Nanobody substitutions against a peptidase M15A domain protein

The target is a peptidase M15A C-terminal domain-containing protein from Pseudomonadota, possibly one domain of a longer chain.

Target sequence: MPLNWSDYPNFSAYEFACKCGQCNGRADMNPEFMAKLQELRNFVGPMRITSGFRCRNHPVEKNKKRPGAHSLGLAADIVPLKARRYDLLTTISDMRFKGIGVAKTFIHIDEGHPYAYRPASWSY

Starting nanobody (VHH): EVQLVESGGGLVQAGGSLRLSCAASGRTSSISVVGWFRQAPGKERTFVARISRSYDLTYYADSVKGRFTISRDNAKNTVYLQMNSLKPEDTAIYYCAAILLGTGDWDFGYWGQGTQVTVSS

The site centres on a target helix carrying Glu39, Asn42 and Phe43. Around it lie a second helix bearing Asp87, Thr91, Asp94 and Met95, and loop residues including Pro9, Asn10, Pro46 and Lys82.

All structures and binding effects here are computed predictions, not measurements. Residues are numbered sequentially along each chain, not by an antibody scheme. Every substitution is in the binder, and each variant is compared with the parent sequence, the best design up to that point.

1. What follows from changing threonine 103 to alanine in CDR3? Predicted binding is about the same, and the parent sequence stays. Thr103 has no consistent target contact, while Ala103 hydrogen-bonds to target Asn10 through its backbone. Such a bond needs no particular side chain, and here it brings no evident advantage.

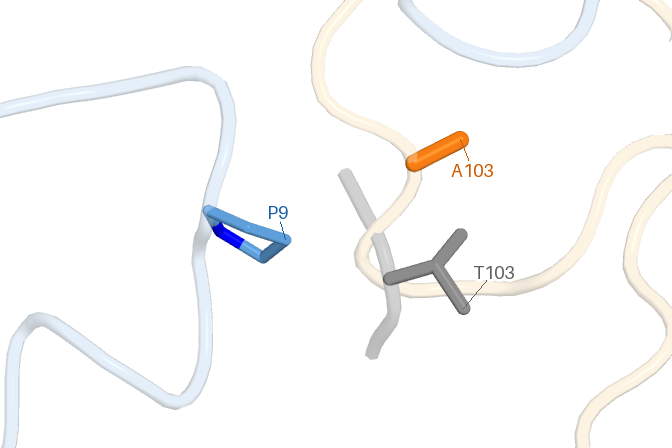
Threonine 103 to alanine near target Pro9, with the old side chain gray, the new one orange and the target blue. These views use one predicted model apiece and draw its polar contacts as dashes; a bond that most other predictions lack is treated as absent in the text.

2. How does the binder fare with serine 52 to lysine in CDR2 and glycine 102 to phenylalanine in CDR3? It is expected to be a far weaker binder. In the parent, Ser52 rests against target Phe43 and Gly102 grazes target Pro9; the variant cannot be placed reliably. A long, charged lysine may fit poorly beside the Phe43 ring, though either substitution could be responsible.

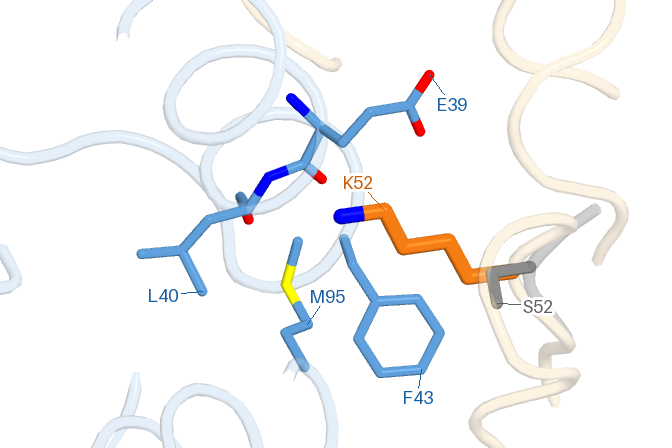
Serine 52 to lysine, overlaid on the parent's pose, with target Glu39, Leu40, Phe43 and Met95.

3. What about serine 52 to valine, with isoleucine 99 to asparagine and leucine 101 to serine in CDR3? The predicted loss is large, and no dependable binding arrangement emerges. Ile99 lightly touches target Asn42 in the parent, as Leu101 does Glu39 and Asn42. Branched valine may crowd target Phe43, or losing two hydrophobic side chains may unsettle CDR3.

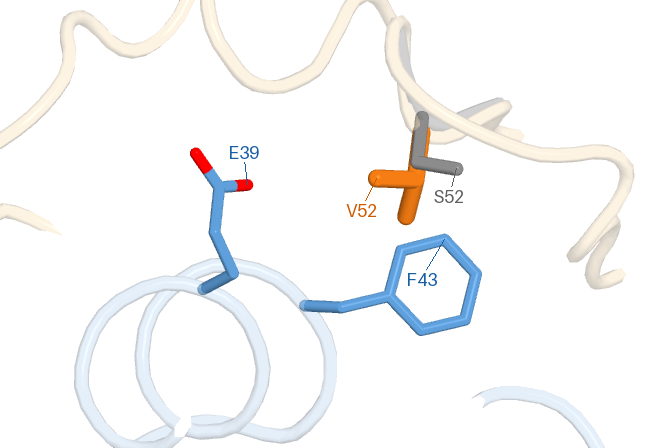
Serine 52 to valine, overlaid on the parent's pose, with target Glu39 and Phe43.

4. Does serine 54 to lysine in CDR2 alter the prediction? It gives a predicted gain, and this variant becomes the parent sequence. Neither side chain makes a lasting contact with the target, so direct contacts do not explain the improvement.

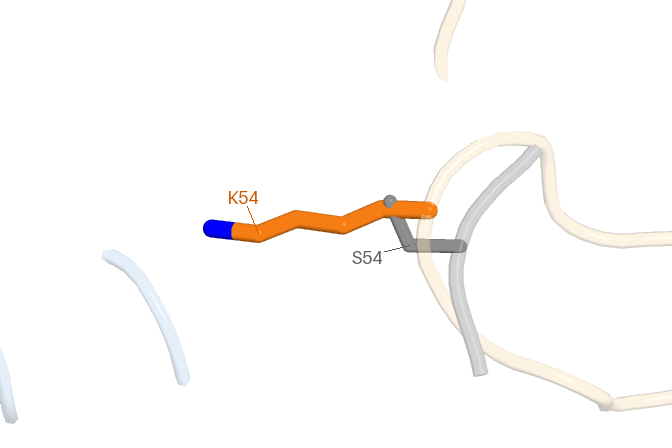
Serine 54 to lysine, with no target residue near enough to draw.

5. What is the effect of serine 32 to leucine in CDR1, serine 52 to arginine and leucine 101 to alanine? The variant is far less likely to bind, by the model, and its position on the target is uncertain. In this parent, Ser32 hydrogen-bonds to target Glu39 and Asn42, which a leucine side chain cannot do. Arginine also adds bulk beside target Phe43, and alanine shortens a side chain that only just reaches the helix. Any of these could contribute.

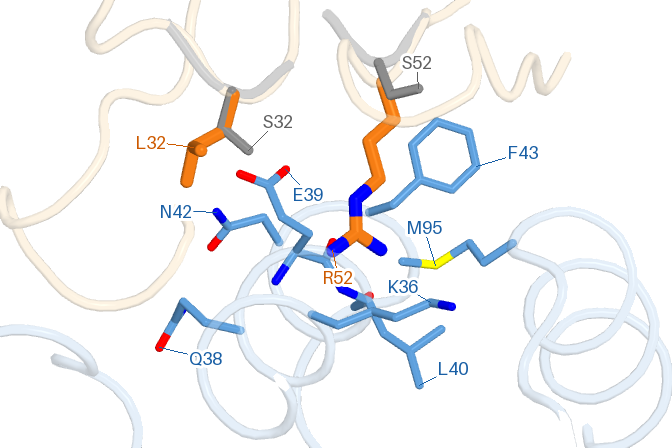
Serine 32 to leucine and serine 52 to arginine, overlaid on the parent's pose, near target Glu39, Asn42 and Phe43.

6. What does serine 52 to tryptophan do on its own? It causes a large predicted loss, leaving no trustworthy model of the complex. Pairing an aromatic ring with target Phe43 sounds reasonable, but small Ser52 already sits against that residue. The likely explanation is that tryptophan has no room.

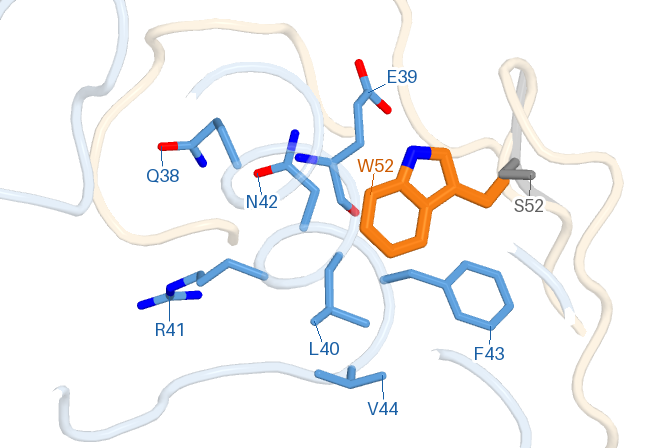
Serine 52 to tryptophan, overlaid on the parent's pose, with target residues Gln38 through Val44.

7. How do serine 32 to tyrosine and serine 52 to phenylalanine perform together? A far weaker binder is expected, with no reliable placement. Two large rings replace serines that lie against the central target helix, Ser32 at Glu39 and Asn42 and Ser52 at Phe43. Crowding is again plausible, although the share due to each ring is unknown.

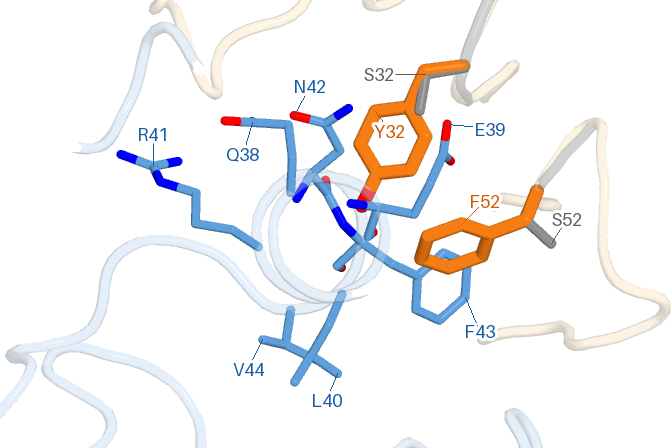
Serine 32 to tyrosine and serine 52 to phenylalanine, overlaid on the parent's pose, near target Glu39, Asn42 and Phe43.

8. What comes of arginine 50 to serine with tyrosine 55 to leucine, both in CDR2? Binding becomes far less likely, by the model. In the parent, Arg50 lies against target Phe43 and hydrogen-bonds to its backbone, while Tyr55 covers target Lys36, Glu39 and Met95. The shorter replacements probably cannot reach as far, but the variant's pose is too uncertain to show what remains.

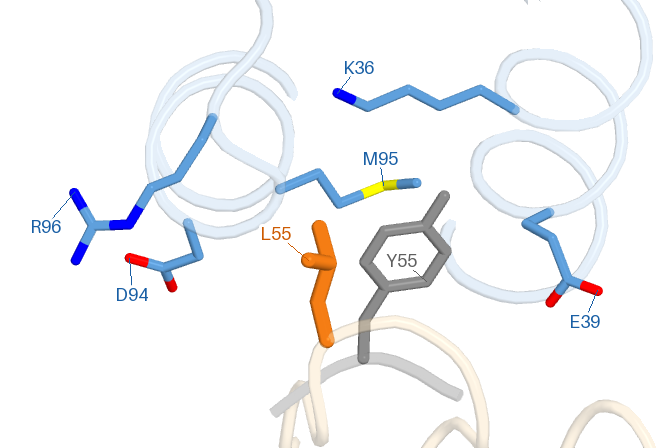
Tyrosine 55 to leucine, overlaid on the parent's pose, near target Lys36, Glu39 and Met95.

9. How does serine 32 to asparagine compare with the parent sequence? It is expected to be a weaker binder. Asn32 still touches target Asn42 but loses serine's hydrogen bonds to Glu39 and Asn42. Binder framework residue Lys65 also comes close to target Arg84, a like charge. Polarity alone seems insufficient at position 32, where the bonds may depend on serine's short reach.

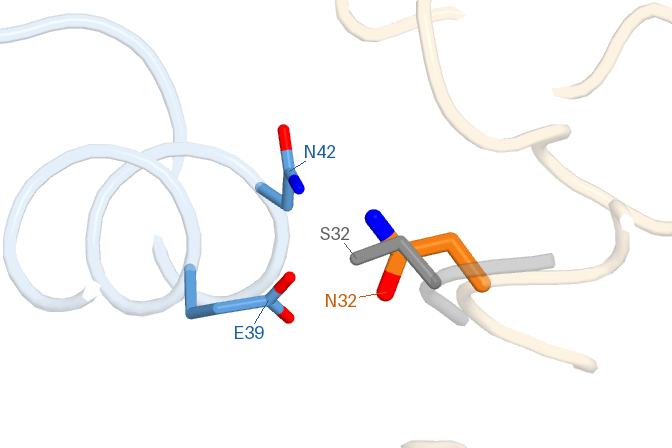
Serine 32 to asparagine, with target Glu39 and Asn42.

10. What happens with arginine 50 to tyrosine and leucine 57 to tyrosine in CDR2, plus aspartate 105 to serine in CDR3? The result is a large predicted loss, without a convincing bound structure. Leu57 normally nestles among target Phe43, Thr91, Asp94 and Met95, where tyrosine may be too big. Arginine's bond to the Phe43 backbone is also given up, whereas Asp105 only brushes target Asn10. The three effects cannot be separated.

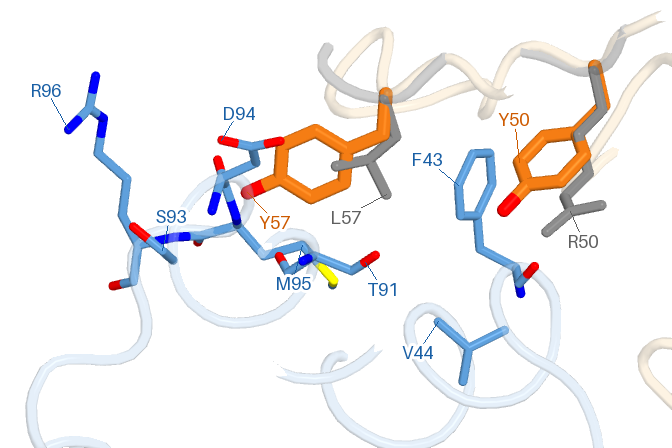
Leucine 57 to tyrosine and arginine 50 to tyrosine, overlaid on the parent's pose, near target Phe43, Thr91, Asp94 and Met95.

11. Where do glycine 104 to arginine and aspartate 105 to glycine in CDR3 lead? The variant is expected to be a stronger binder and becomes the parent sequence. Gly104 had a backbone hydrogen bond to target Asn10; Arg104 instead leans on target Pro9 and bonds to its backbone. Gly105 makes backbone hydrogen bonds to target Asn10 and Arg41, and binder Thr103 adds one to Asn10. Glycine's flexibility may let the loop settle closer, though neither substitution is tested alone.

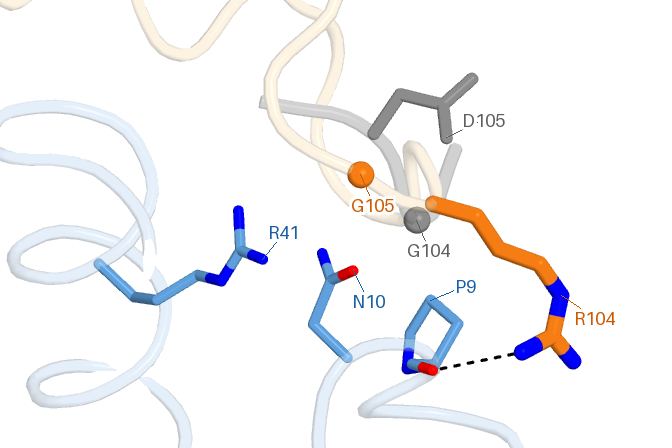
Glycine 104 to arginine and aspartate 105 to glycine, with target Pro9, Asn10 and Arg41.

12. What results from isoleucine 51 to valine and tyrosine 55 to histidine in CDR2, with arginine 104 to tyrosine? By the model, this variant is far less likely to bind. Position 51 hardly meets target Phe43 either way. His55 keeps target Glu39 and Met95 but loses Lys36, and Tyr104 trades the hold on target Pro9 for a glancing contact with Asn10. Binder Ser32 and Gly105 lose their bonds to Glu39 and Asn10, respectively, and Ile99 loses its packing against target Asn42. New contacts from binder Lys54 to Glu39 and Trp106 to Phe43 apparently do not compensate.

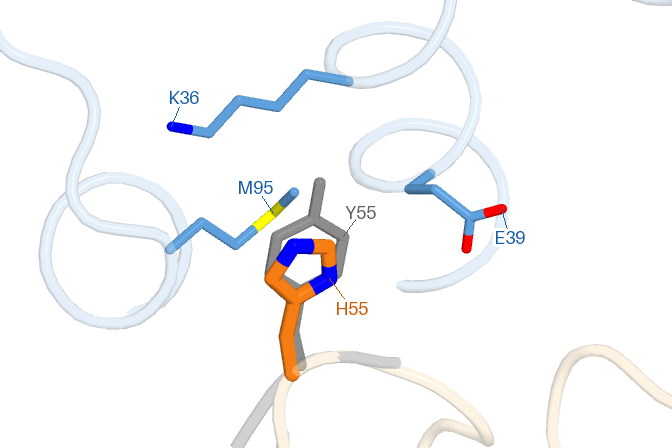
Tyrosine 55 to histidine, with target Lys36, Glu39 and Met95.

13. How does a variant with serine 32 to arginine, tyrosine 59 to serine in CDR2 and glycine 102 to proline fare? It shows a predicted loss. Arg32 forms a salt bridge with target Glu39 in place of serine's two hydrogen bonds, and binder Pro102, Lys54 and Trp106 gain packing against target Pro9, Glu39 and Phe43, respectively. However, Ser59 keeps only Phe43, losing tyrosine's packing and hydrogen bond with target Asp87. Binder Gly105 loses both backbone bonds, and Ile99 its contact with target Asn42. A new salt bridge need not outweigh losses spread across an interface.

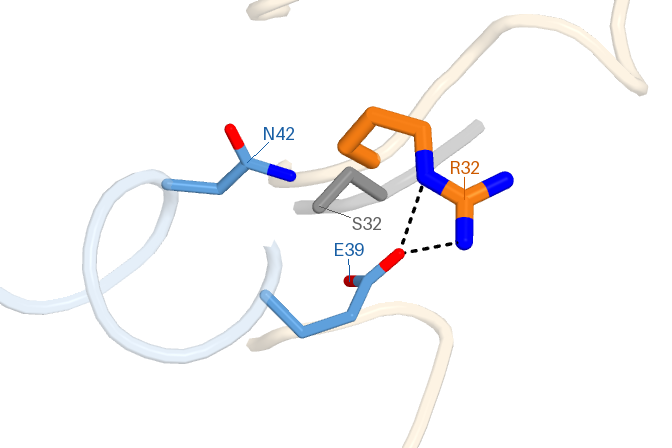
Serine 32 to arginine, with target Glu39 and Asn42.

14. What does leucine 101 to phenylalanine do in CDR3? The variant is more likely to bind, by the model, and is carried forward as the parent sequence. Leu101 packs only against target Glu39, whereas Phe101 spans Ala35, Gln38 and Glu39 and makes backbone hydrogen bonds to Gln38 and Asn42. The broad ring probably covers more of the helix surface while positioning the binder's backbone for bonding.

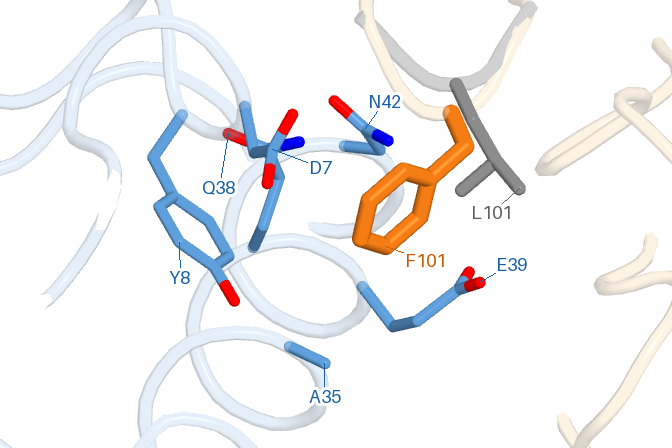
Leucine 101 to phenylalanine, near target Ala35, Gln38, Glu39 and Asn42.

15. What if serine 52 to tryptophan is paired with glycine 105 to phenylalanine? The predicted loss is large, and the binder has no credible placement. The substitutions affect both the close fit at target Phe43 and the backbone that bonds to target Asn10 and Arg41. Since Trp52 alone is very damaging in an earlier parent, this says little about Phe105.

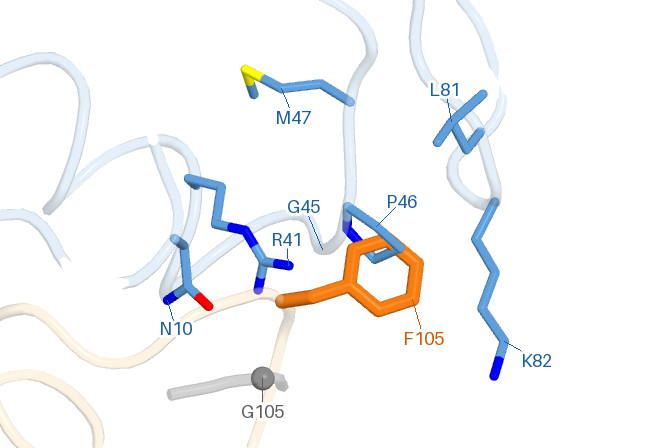
Glycine 105 to phenylalanine, overlaid on the parent's pose, near target Asn10, Arg41, Pro46 and Lys82.

16. What is the outcome of aspartate 56 to proline in CDR2, isoleucine 99 to methionine and glycine 102 to asparagine? Together they bring a predicted gain, and all three enter the parent sequence. Position 56 still only skims target Asp94, and Met99 meets target Asn42 as isoleucine did. Asn102 sits more fully against target Pro9, while binder Arg104 loses its bond to that residue's backbone. Added packing or a stiffer CDR2 might help, but the contacts single out no cause.

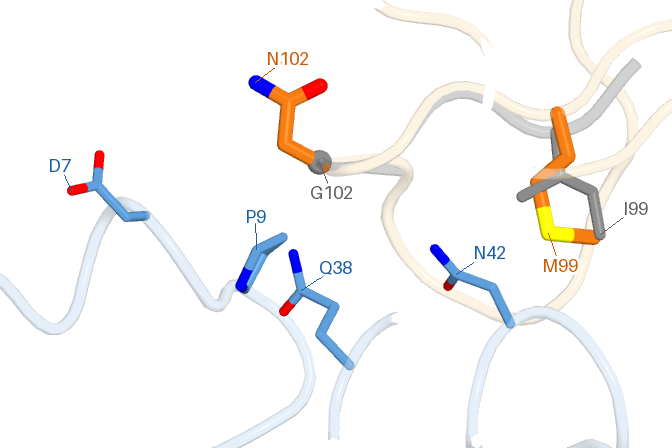
Glycine 102 to asparagine and isoleucine 99 to methionine, with target Asp7, Pro9, Gln38 and Asn42.

17. Does methionine 99 to leucine change matters? Predicted binding is essentially unchanged, so Met99 stays. Both side chains lie against target Asn42. Binder Arg104 regains its bond to the target Pro9 backbone, while binder Trp106 loses its packing against Asn42. Position 99 appears to accept either hydrophobic residue.

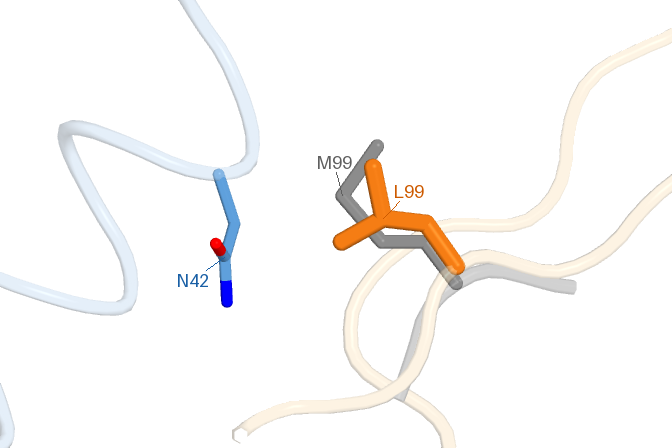
Methionine 99 to leucine, with target Asn42.

The best design overall is variant 16, which is expected to be a far stronger binder than the starting nanobody. Its new residues are Lys54, Pro56, Met99, Phe101, Asn102, Arg104 and Gly105, and its interface is modelled with confidence.

Final sequence: EVQLVESGGGLVQAGGSLRLSCAASGRTSSISVVGWFRQAPGKERTFVARISRKYPLTYYADSVKGRFTISRDNAKNTVYLQMNSLKPEDTAIYYCAAMLFNTRGWDFGYWGQGTQVTVSS

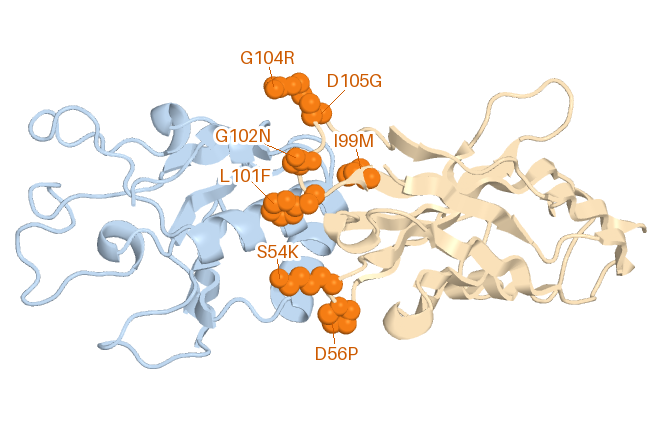
The whole final complex, with the target pale blue, the binder pale orange and side chains that differ from the start as orange spheres.

Against this target, the predictions favor a close fit around Glu39, Asn42 and Phe43 of the central helix. On the binder, that means small serines at position 32, for hydrogen bonding, and at position 52, against Phe43. They also favor keeping long Arg50 for the Phe43 backbone, hydrophobic Leu57 and aromatic Tyr55 and Tyr59 across the two helices, although these are only ever changed in combinations. Binder Trp106 covers target Asn42, Val44 to Pro46 and Lys82, but is never varied.

In CDR3, the predictions favor a hydrophobic residue at 99, phenylalanine at 101 against the helix, and Arg104 paired with Gly105, in a loop that rests on target Pro9 and offers its backbone to Asn10 and Arg41. Lysine at binder position 54 is favored for no visible reason. The clearest thing to avoid is bulk at position 52. Every variant that replaces binder Ser32, Arg50, Tyr55, Leu57 or Tyr59 also carries a predicted loss.